The site to be covered on RhaR, the transcriptional activator of the L-rhamnose operon in Gammaproteobacteria, is chemically mixed. Leucine and phenylalanine side chains sit among arginines, glutamates and loop backbone, so a binder has to cover greasy surface while accommodating charges of both signs. The binder here is a nanobody, numbered sequentially along its chain rather than by an antibody scheme. All structures and effects below come from modelling, and none has been checked by experiment.

Target sequence: MAGLILRKEEFFPSATQAVAVADRYPQNVFAEHTHEFCELVLVWRGNGLHVLNDRPWRITRGDLFYIRAEDKHSYASVNDLVLQNIIYCPERLQLNFDWAGRSLASSARRGSPTGAWAAPYGAGTPGD

Starting nanobody: EVQLVESGGGLVQAGGSLRLSCVASGIISSRALRAWYRQPPGNERDWVATIYYDQTFYADSVKGRFTVSRDNAKNTLYLQMNSLEPEDTATYYCWDYLRNIWGQGTLVTVSS

At the start, the binder's CDR2 lies along target Met1 to Arg7 and reaches Glu10, while CDR1 touches Leu4 and Phe30. CDR3 meets Leu6, Phe11, Arg24 and Phe30, and the framework touches Met1, Asn28 and Val29. Each variant is built on and compared with the reference, meaning the best design so far. Edited residues always belong to the binder.

## Variant 1: Phe57Tyr

Phe57Tyr is predicted to weaken binding. In CDR2, Phe57 rests against target Met1, Gly3 and Leu4. Tyrosine keeps Met1 and Leu4 but loses Gly3, and its hydroxyl finds no hydrogen bond on the target. Added polarity probably suits this greasy spot poorly, and the starting design remains the reference.

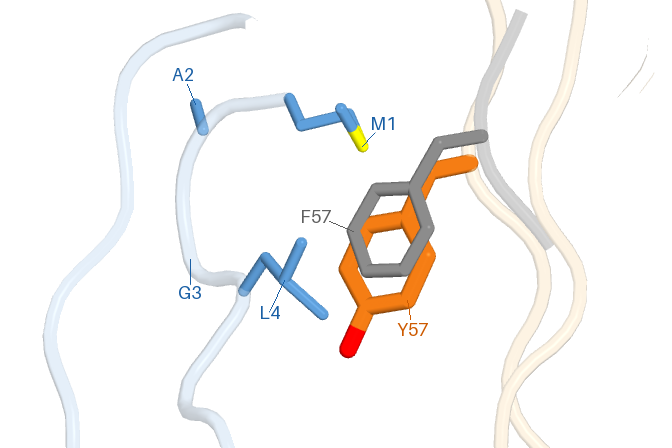
Phe57Tyr near target Met1, Gly3 and Leu4, with the old side chain gray, the new one orange and target residues blue. In every panel, a dashed line is a polar contact in that particular model; the description keeps to bonds found in a majority of the models.

## Variant 2: Leu98Glu

Leu98Glu is predicted to be tolerated, with no real change. This CDR3 leucine touches target Phe11, whereas glutamate gives up that contact and sits near the similarly charged Glu10. Both changes look unfavorable, so the neutral result suggests that position 98 contributes little. Leucine stays.

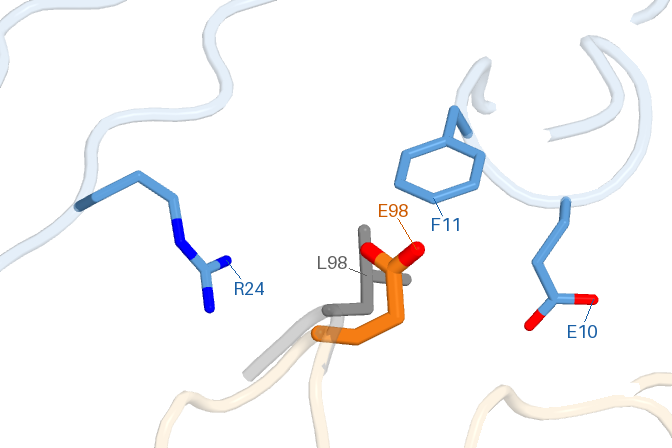
Leu98Glu with target Glu10, Phe11 and Arg24.

## Variant 3: Tyr53Glu

Tyr53Glu is predicted to be severely damaging. Tyr53 in CDR2 lies against target Arg7, and with glutamate the model cannot place the binder reliably. An acid might seem a natural partner for arginine, but target Glu9 and Glu10 are also close and plausibly repel it.

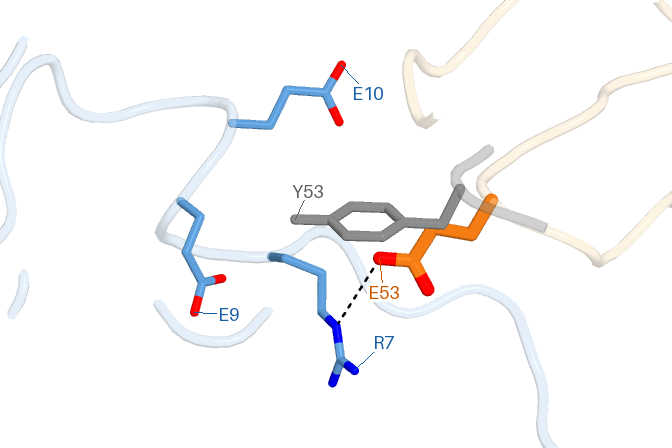
Tyr53Glu with target Arg7, Glu9 and Glu10.

## Variant 4: Tyr53Met

Weaker binding is predicted for Tyr53Met. Methionine still touches target Arg7, and the binder's Arg31 gains a salt bridge to Glu10, so the contacts do not readily explain the loss. A flexible, neutral chain may simply cover Arg7 less well than a flat ring.

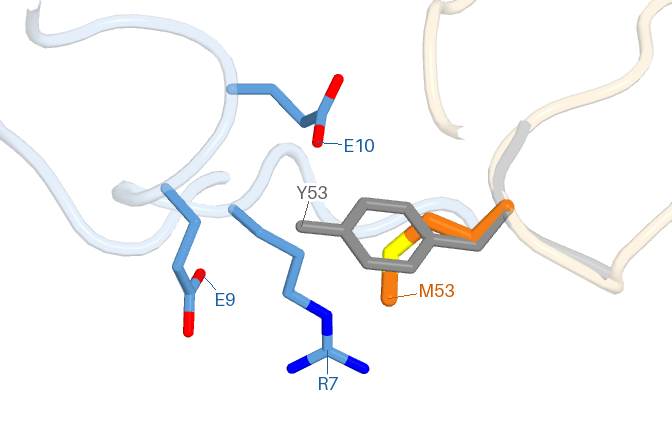
Tyr53Met beside target Arg7, Glu9 and Glu10.

## Variant 5: Tyr53Arg/Phe57Val

Together, Tyr53Arg/Phe57Val are predicted to strengthen binding. Arg53 keeps the contact with target Arg7, despite their like charges, and adds salt bridges to Glu9 and Glu10. The smaller Val57 retains Gly3 and Leu4 but leaves Met1. Elsewhere in the binder, Arg31 pairs with Glu10 and Thr50 reaches Leu4, while Leu33 loses Leu4 and Leu98 loses Phe11.

Matching the acidic patch is an attractive explanation, consistent with the glutamate and methionine results, but neither edit is tested alone. Both are carried into the new reference.

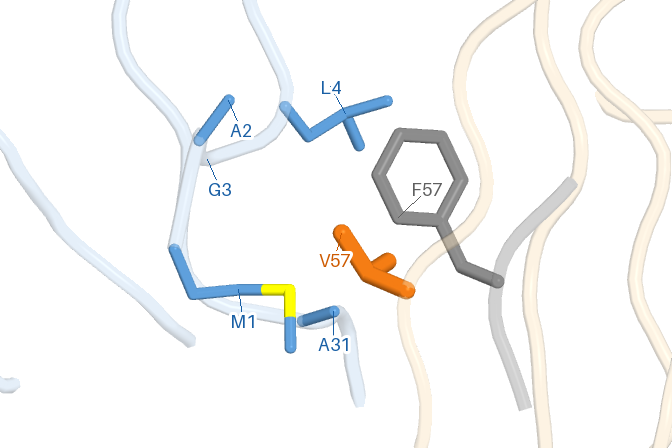
Phe57Val with target Met1, Gly3, Leu4 and Ala31.

## Variant 6: Tyr97Thr

Tyr97Thr is predicted to be damaging. Tyr97 in CDR3 spans target Phe11, Arg24 and Phe30, and its backbone hydrogen-bonds to Arg24. Threonine only grazes Phe30 and loses that bond. The binder's Leu98 regains Phe11, but this apparently cannot replace a ring broad enough to bridge the patch.

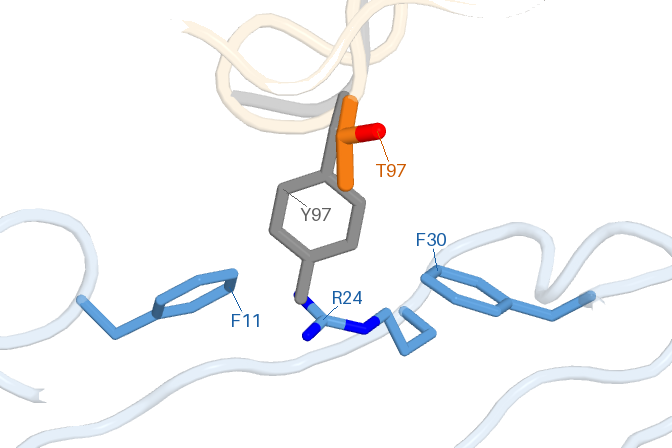
Tyr97Thr among target Phe11, Arg24 and Phe30.

## Variant 7: Tyr52Asn

Tyr52Asn is expected to weaken binding. Tyr52 in CDR2 lies across target Ile5, Leu6, Arg7, Glu10 and Phe11, hydrogen-bonding to Glu10 and the Arg7 backbone. Asparagine instead touches Leu4 and bonds to the Ile5 backbone.

The binder's Asp54 gains a salt bridge to Arg7 and its Gln55 bonds to the Gly3 backbone, but Arg31 and Arg53 lose their bridges to Glu10. Tyrosine may therefore also help position its neighbors.

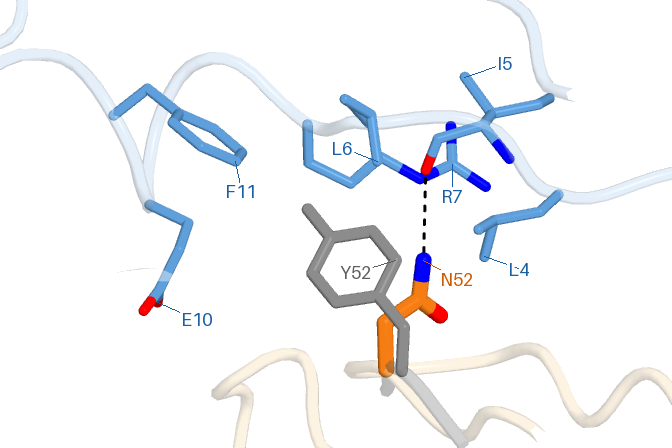
Tyr52Asn along target Leu4 to Arg7, Glu10 and Phe11.

## Variant 8: Tyr52Leu

For Tyr52Leu, the predicted loss of binding is large. Leucine contacts target Leu4, Leu6 and Glu10 but makes none of tyrosine's hydrogen bonds. Binder Arg31 lets go of Glu10 and Arg53 leaves Arg7, with new contacts from Arg53 to Glu10 and Asn100 to the Tyr25 backbone. Hydrophobic bulk alone seems insufficient where the target presents polar groups too.

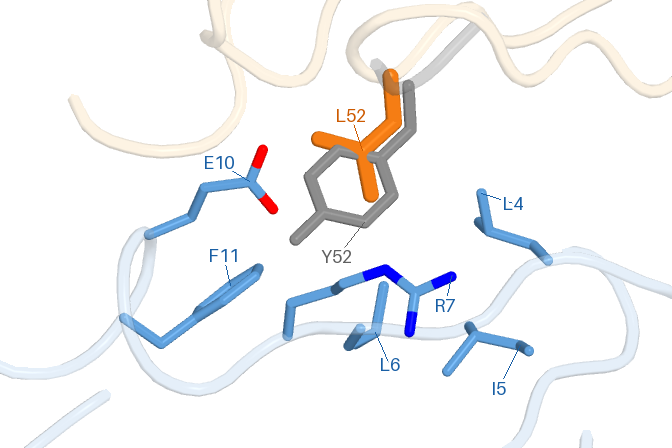
Tyr52Leu against target Leu4, Leu6, Arg7 and Glu10.

## Variant 9: Asn100Gln

Asn100Gln is predicted to be advantageous. In CDR3, Asn100 touches target Arg24 and hydrogen-bonds to the Pro26 backbone. Glutamine keeps Arg24 and bonds instead to the backbone of Asp23 and Tyr25. The extra methylene probably lets the same amide group fit this loop better. This variant becomes the reference.

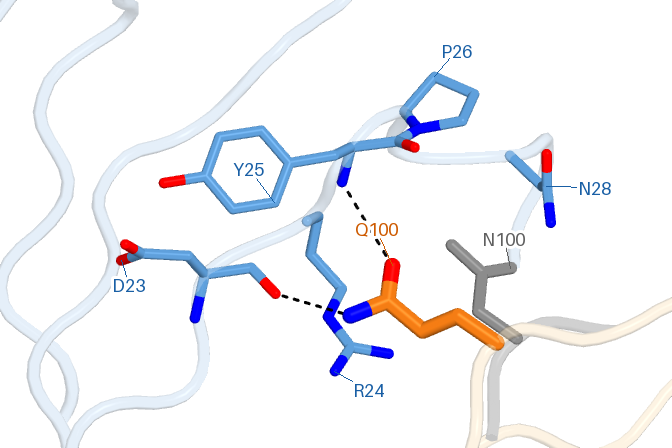
Asn100Gln at the target loop containing Asp23, Arg24, Tyr25 and Pro26.

## Variant 10: Gln55Glu

The model predicts weaker binding with Gln55Glu. In the reference, Gln55 of CDR2 touches target Leu4 and hydrogen-bonds to the Ile5 backbone. Glutamate merely brushes Gly3, Leu4, Ile5 and Arg7, and binder Gln100 also loses its backbone bonds. Although similar in shape, a carboxylate cannot donate a hydrogen bond and is costlier to bury, which may explain the result.

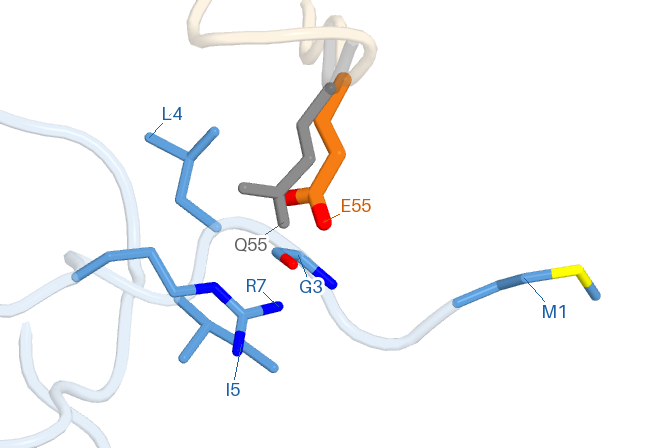
Gln55Glu near target Gly3, Leu4, Ile5 and Arg7.

## Variant 11: Leu33Thr

Leu33Thr is predicted to weaken binding sharply. Leu33 in CDR1 sits against target Phe30, and with threonine no dependable binding arrangement emerges. A shorter, more polar side chain presumably leaves this hydrophobic surface poorly covered.

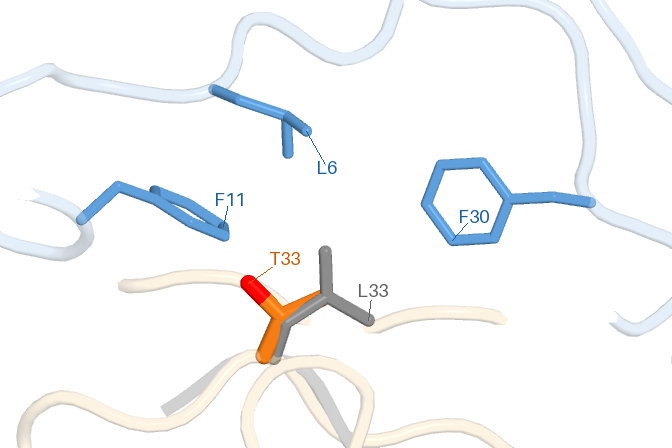
Leu33Thr with target Leu6, Phe11 and Phe30.

## Variant 12: Leu33Ile/Leu98Arg

The pair Leu33Ile/Leu98Arg is predicted to be strongly damaging. Ile33 touches target Phe11 instead of Phe30. Leu98 only skims Arg24 in the reference, and Arg98 makes no lasting contact.

Binder Tyr52 loses Phe11, Gln100 loses its bond to Asp23, and Tyr97 trades its backbone bond to Arg24 for another hydrogen bond to that residue. Isoleucine's different branching could be responsible, but the arginine's effect cannot be separated out.

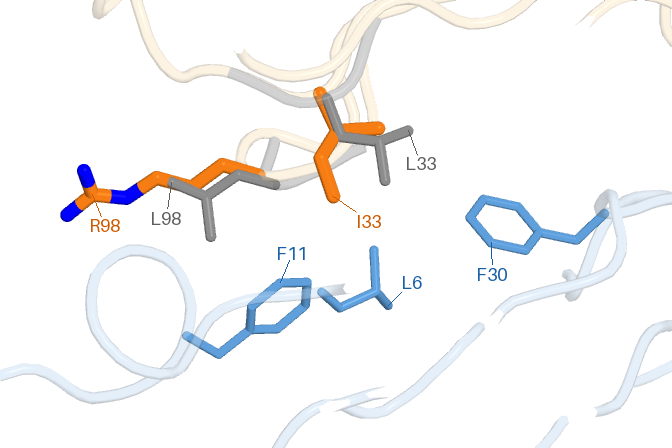
Leu33Ile/Leu98Arg, shown with target Leu6, Phe11 and Phe30.

## Variant 13: Leu33Phe

Much weaker binding is predicted for Leu33Phe. The ring keeps target Phe30 and adds Leu4 and Leu6, while binder Leu98 picks up Glu10 and Phe11. However, binder Tyr52 loses Phe11 and Trp95 loses Phe30. The larger residue seems to gain contacts at its neighbors' expense. Across the replacements tried, position 33 appears to need leucine's particular size and shape.

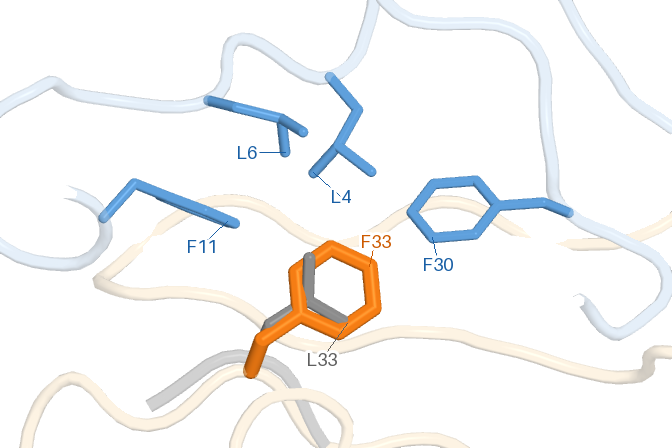
Leu33Phe among target Leu4, Leu6, Phe11 and Phe30.

## Variant 14: Tyr97Arg

Tyr97Arg is predicted to be highly damaging. With the ring that covers target Phe11, Arg24 and Phe30 replaced, the binder's placement becomes uncertain. Arginine would bring positive charge next to Arg24 and between the phenylalanines. Taken with the threonine result, this points to a preference for a large, neutral aromatic.

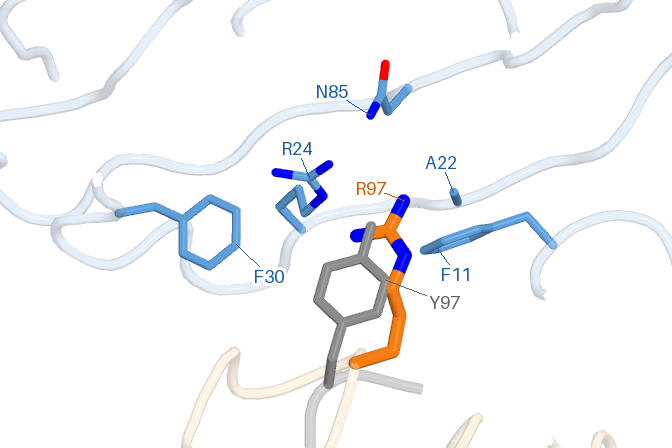
Tyr97Arg with target Phe11, Arg24 and Phe30.

## Variant 15: Gln55Tyr/Val57Thr

Combined, Gln55Tyr/Val57Thr are predicted to weaken binding greatly. The binder shifts on the target. Tyr55 touches target Leu4, Phe30 and Ala31, bonding to the backbone of Ala31 rather than Ile5. Thr57 leaves Gly3 and Leu4 and only grazes Asn28 and Val29.

Binder Leu33 moves from Phe30 to Phe11, and Tyr37 loses Asn28 and its bond to the Val29 backbone. New contacts from Trp47 and Tyr52 apparently do not compensate, and neither edit can be singled out as the cause.

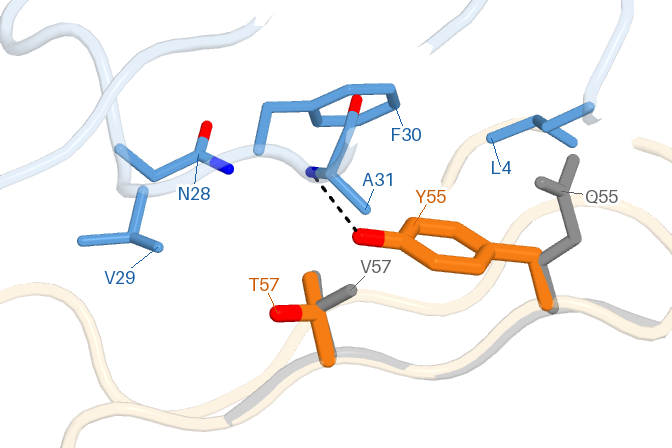
Gln55Tyr/Val57Thr with target Leu4 and Asn28 to Ala31, the old binder overlaid on the new pose.

## Variant 16: Thr50Val

Thr50Val is predicted to strengthen binding. This CDR2 position touches target Leu4 before and after the edit. Valine has nearly threonine's shape, with a methyl replacing the hydroxyl, which probably suits a leucine neighbor better. Binder Tyr52 also reaches Leu4, while framework Asp46 and Trp47 gain Val29 and Phe30, respectively. The reference now includes Val50.

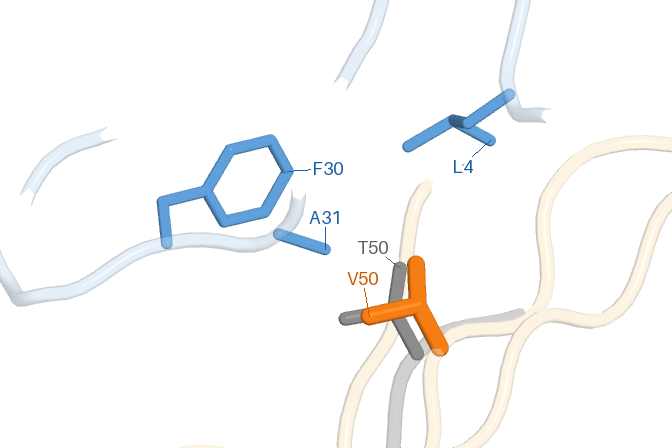
Thr50Val beside target Leu4, Phe30 and Ala31.

## Variant 17: Tyr52Asp

A damaging effect is predicted for Tyr52Asp. Tyrosine's broad contact with target Leu4 to Arg7 and Glu10, hydrogen bonds included, shrinks to a light touch on Ile5 and Arg7. Binder Arg31 switches from Glu10 to Glu9 and Asp54 pairs with Arg7, while Arg53 loses Arg7 and Tyr37 loses its packing against Val29. Like asparagine and leucine, aspartate seems unable to supply both the ring's surface and the hydroxyl's reach.

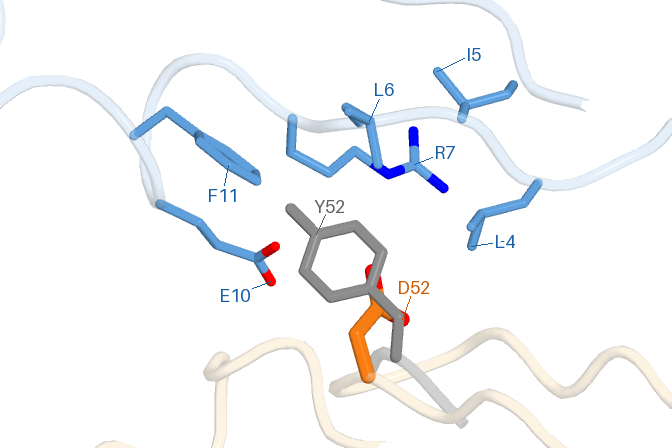
Tyr52Asp along target Leu4 to Arg7, Glu10 and Phe11.

## Variant 18: Val57Arg

Val57Arg is predicted to weaken binding. Arginine keeps valine's contact with target Leu4 and adds Gly3, but forms no salt bridge. Binder Tyr52 loses Leu4, Tyr37 loses its packing against Val29, and Tyr97's backbone bond to Arg24 gives way to a different hydrogen bond. As with tyrosine here, an unpartnered polar group seems a poor match, so valine stays.

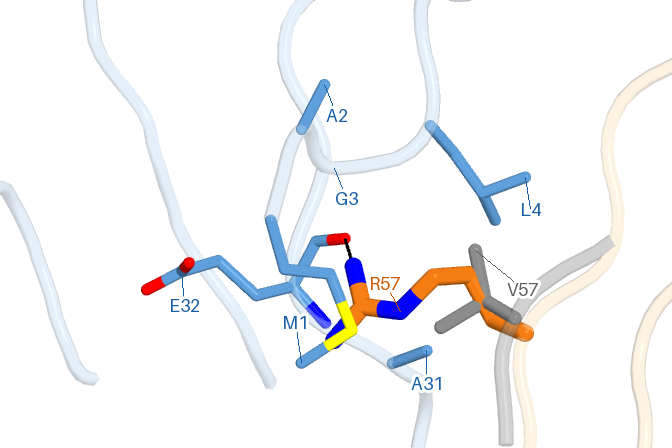
Val57Arg near target Gly3, Leu4, Ala31 and Glu32.

## The resulting design

The best design overall is variant 16, carrying Thr50Val/Tyr53Arg/Phe57Val/Asn100Gln. It is predicted to bind much more strongly than the starting nanobody, and its interface is modelled with confidence.

Final sequence: EVQLVESGGGLVQAGGSLRLSCVASGIISSRALRAWYRQPPGNERDWVAVIYRDQTVYADSVKGRFTVSRDNAKNTLYLQMNSLEPEDTATYYCWDYLRQIWGQGTLVTVSS

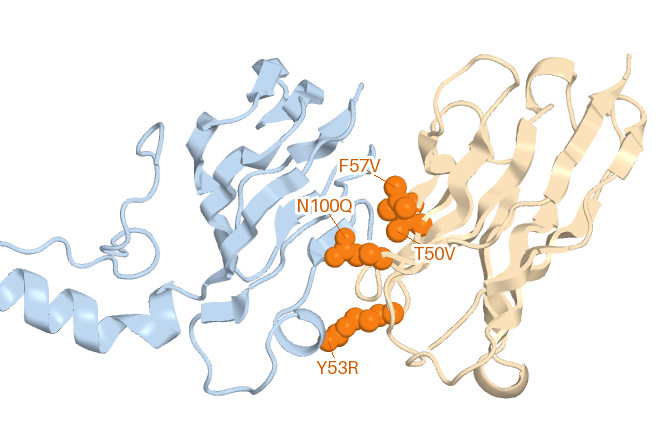
The whole final complex, with the target pale blue, the binder pale orange and side chains that differ from the start as orange spheres.

## What this target wants

The predictions favor a hydrophobic center built on binder Leu33, Tyr52 and Tyr97. Leucine fits against target Phe30, Tyr52 combines packing with hydrogen bonds to Arg7 and Glu10, and Tyr97 spans Phe11, Arg24 and Phe30. Binder Tyr37, Trp47 and Trp95 also contact target Asn28 to Ala31, though they are never varied.

Around target Leu4, the models favor nonpolar side chains at binder positions 50 and 57. At the polar edges, they favor glutamine at 55 and 100 to engage target backbone, and positive charge facing Glu9 and Glu10 from Arg31 and Arg53. The support for Arg53 and Val57 comes from their joint introduction. Position 98 looks more permissive, at least toward glutamate.

The predictions argue against acids at 52, 53 or 55, unpartnered polar groups at 57, replacing either central tyrosine with a nonaromatic residue, and resizing Leu33. Added contacts are a poor guide here when they come at the cost of those already holding the interface together.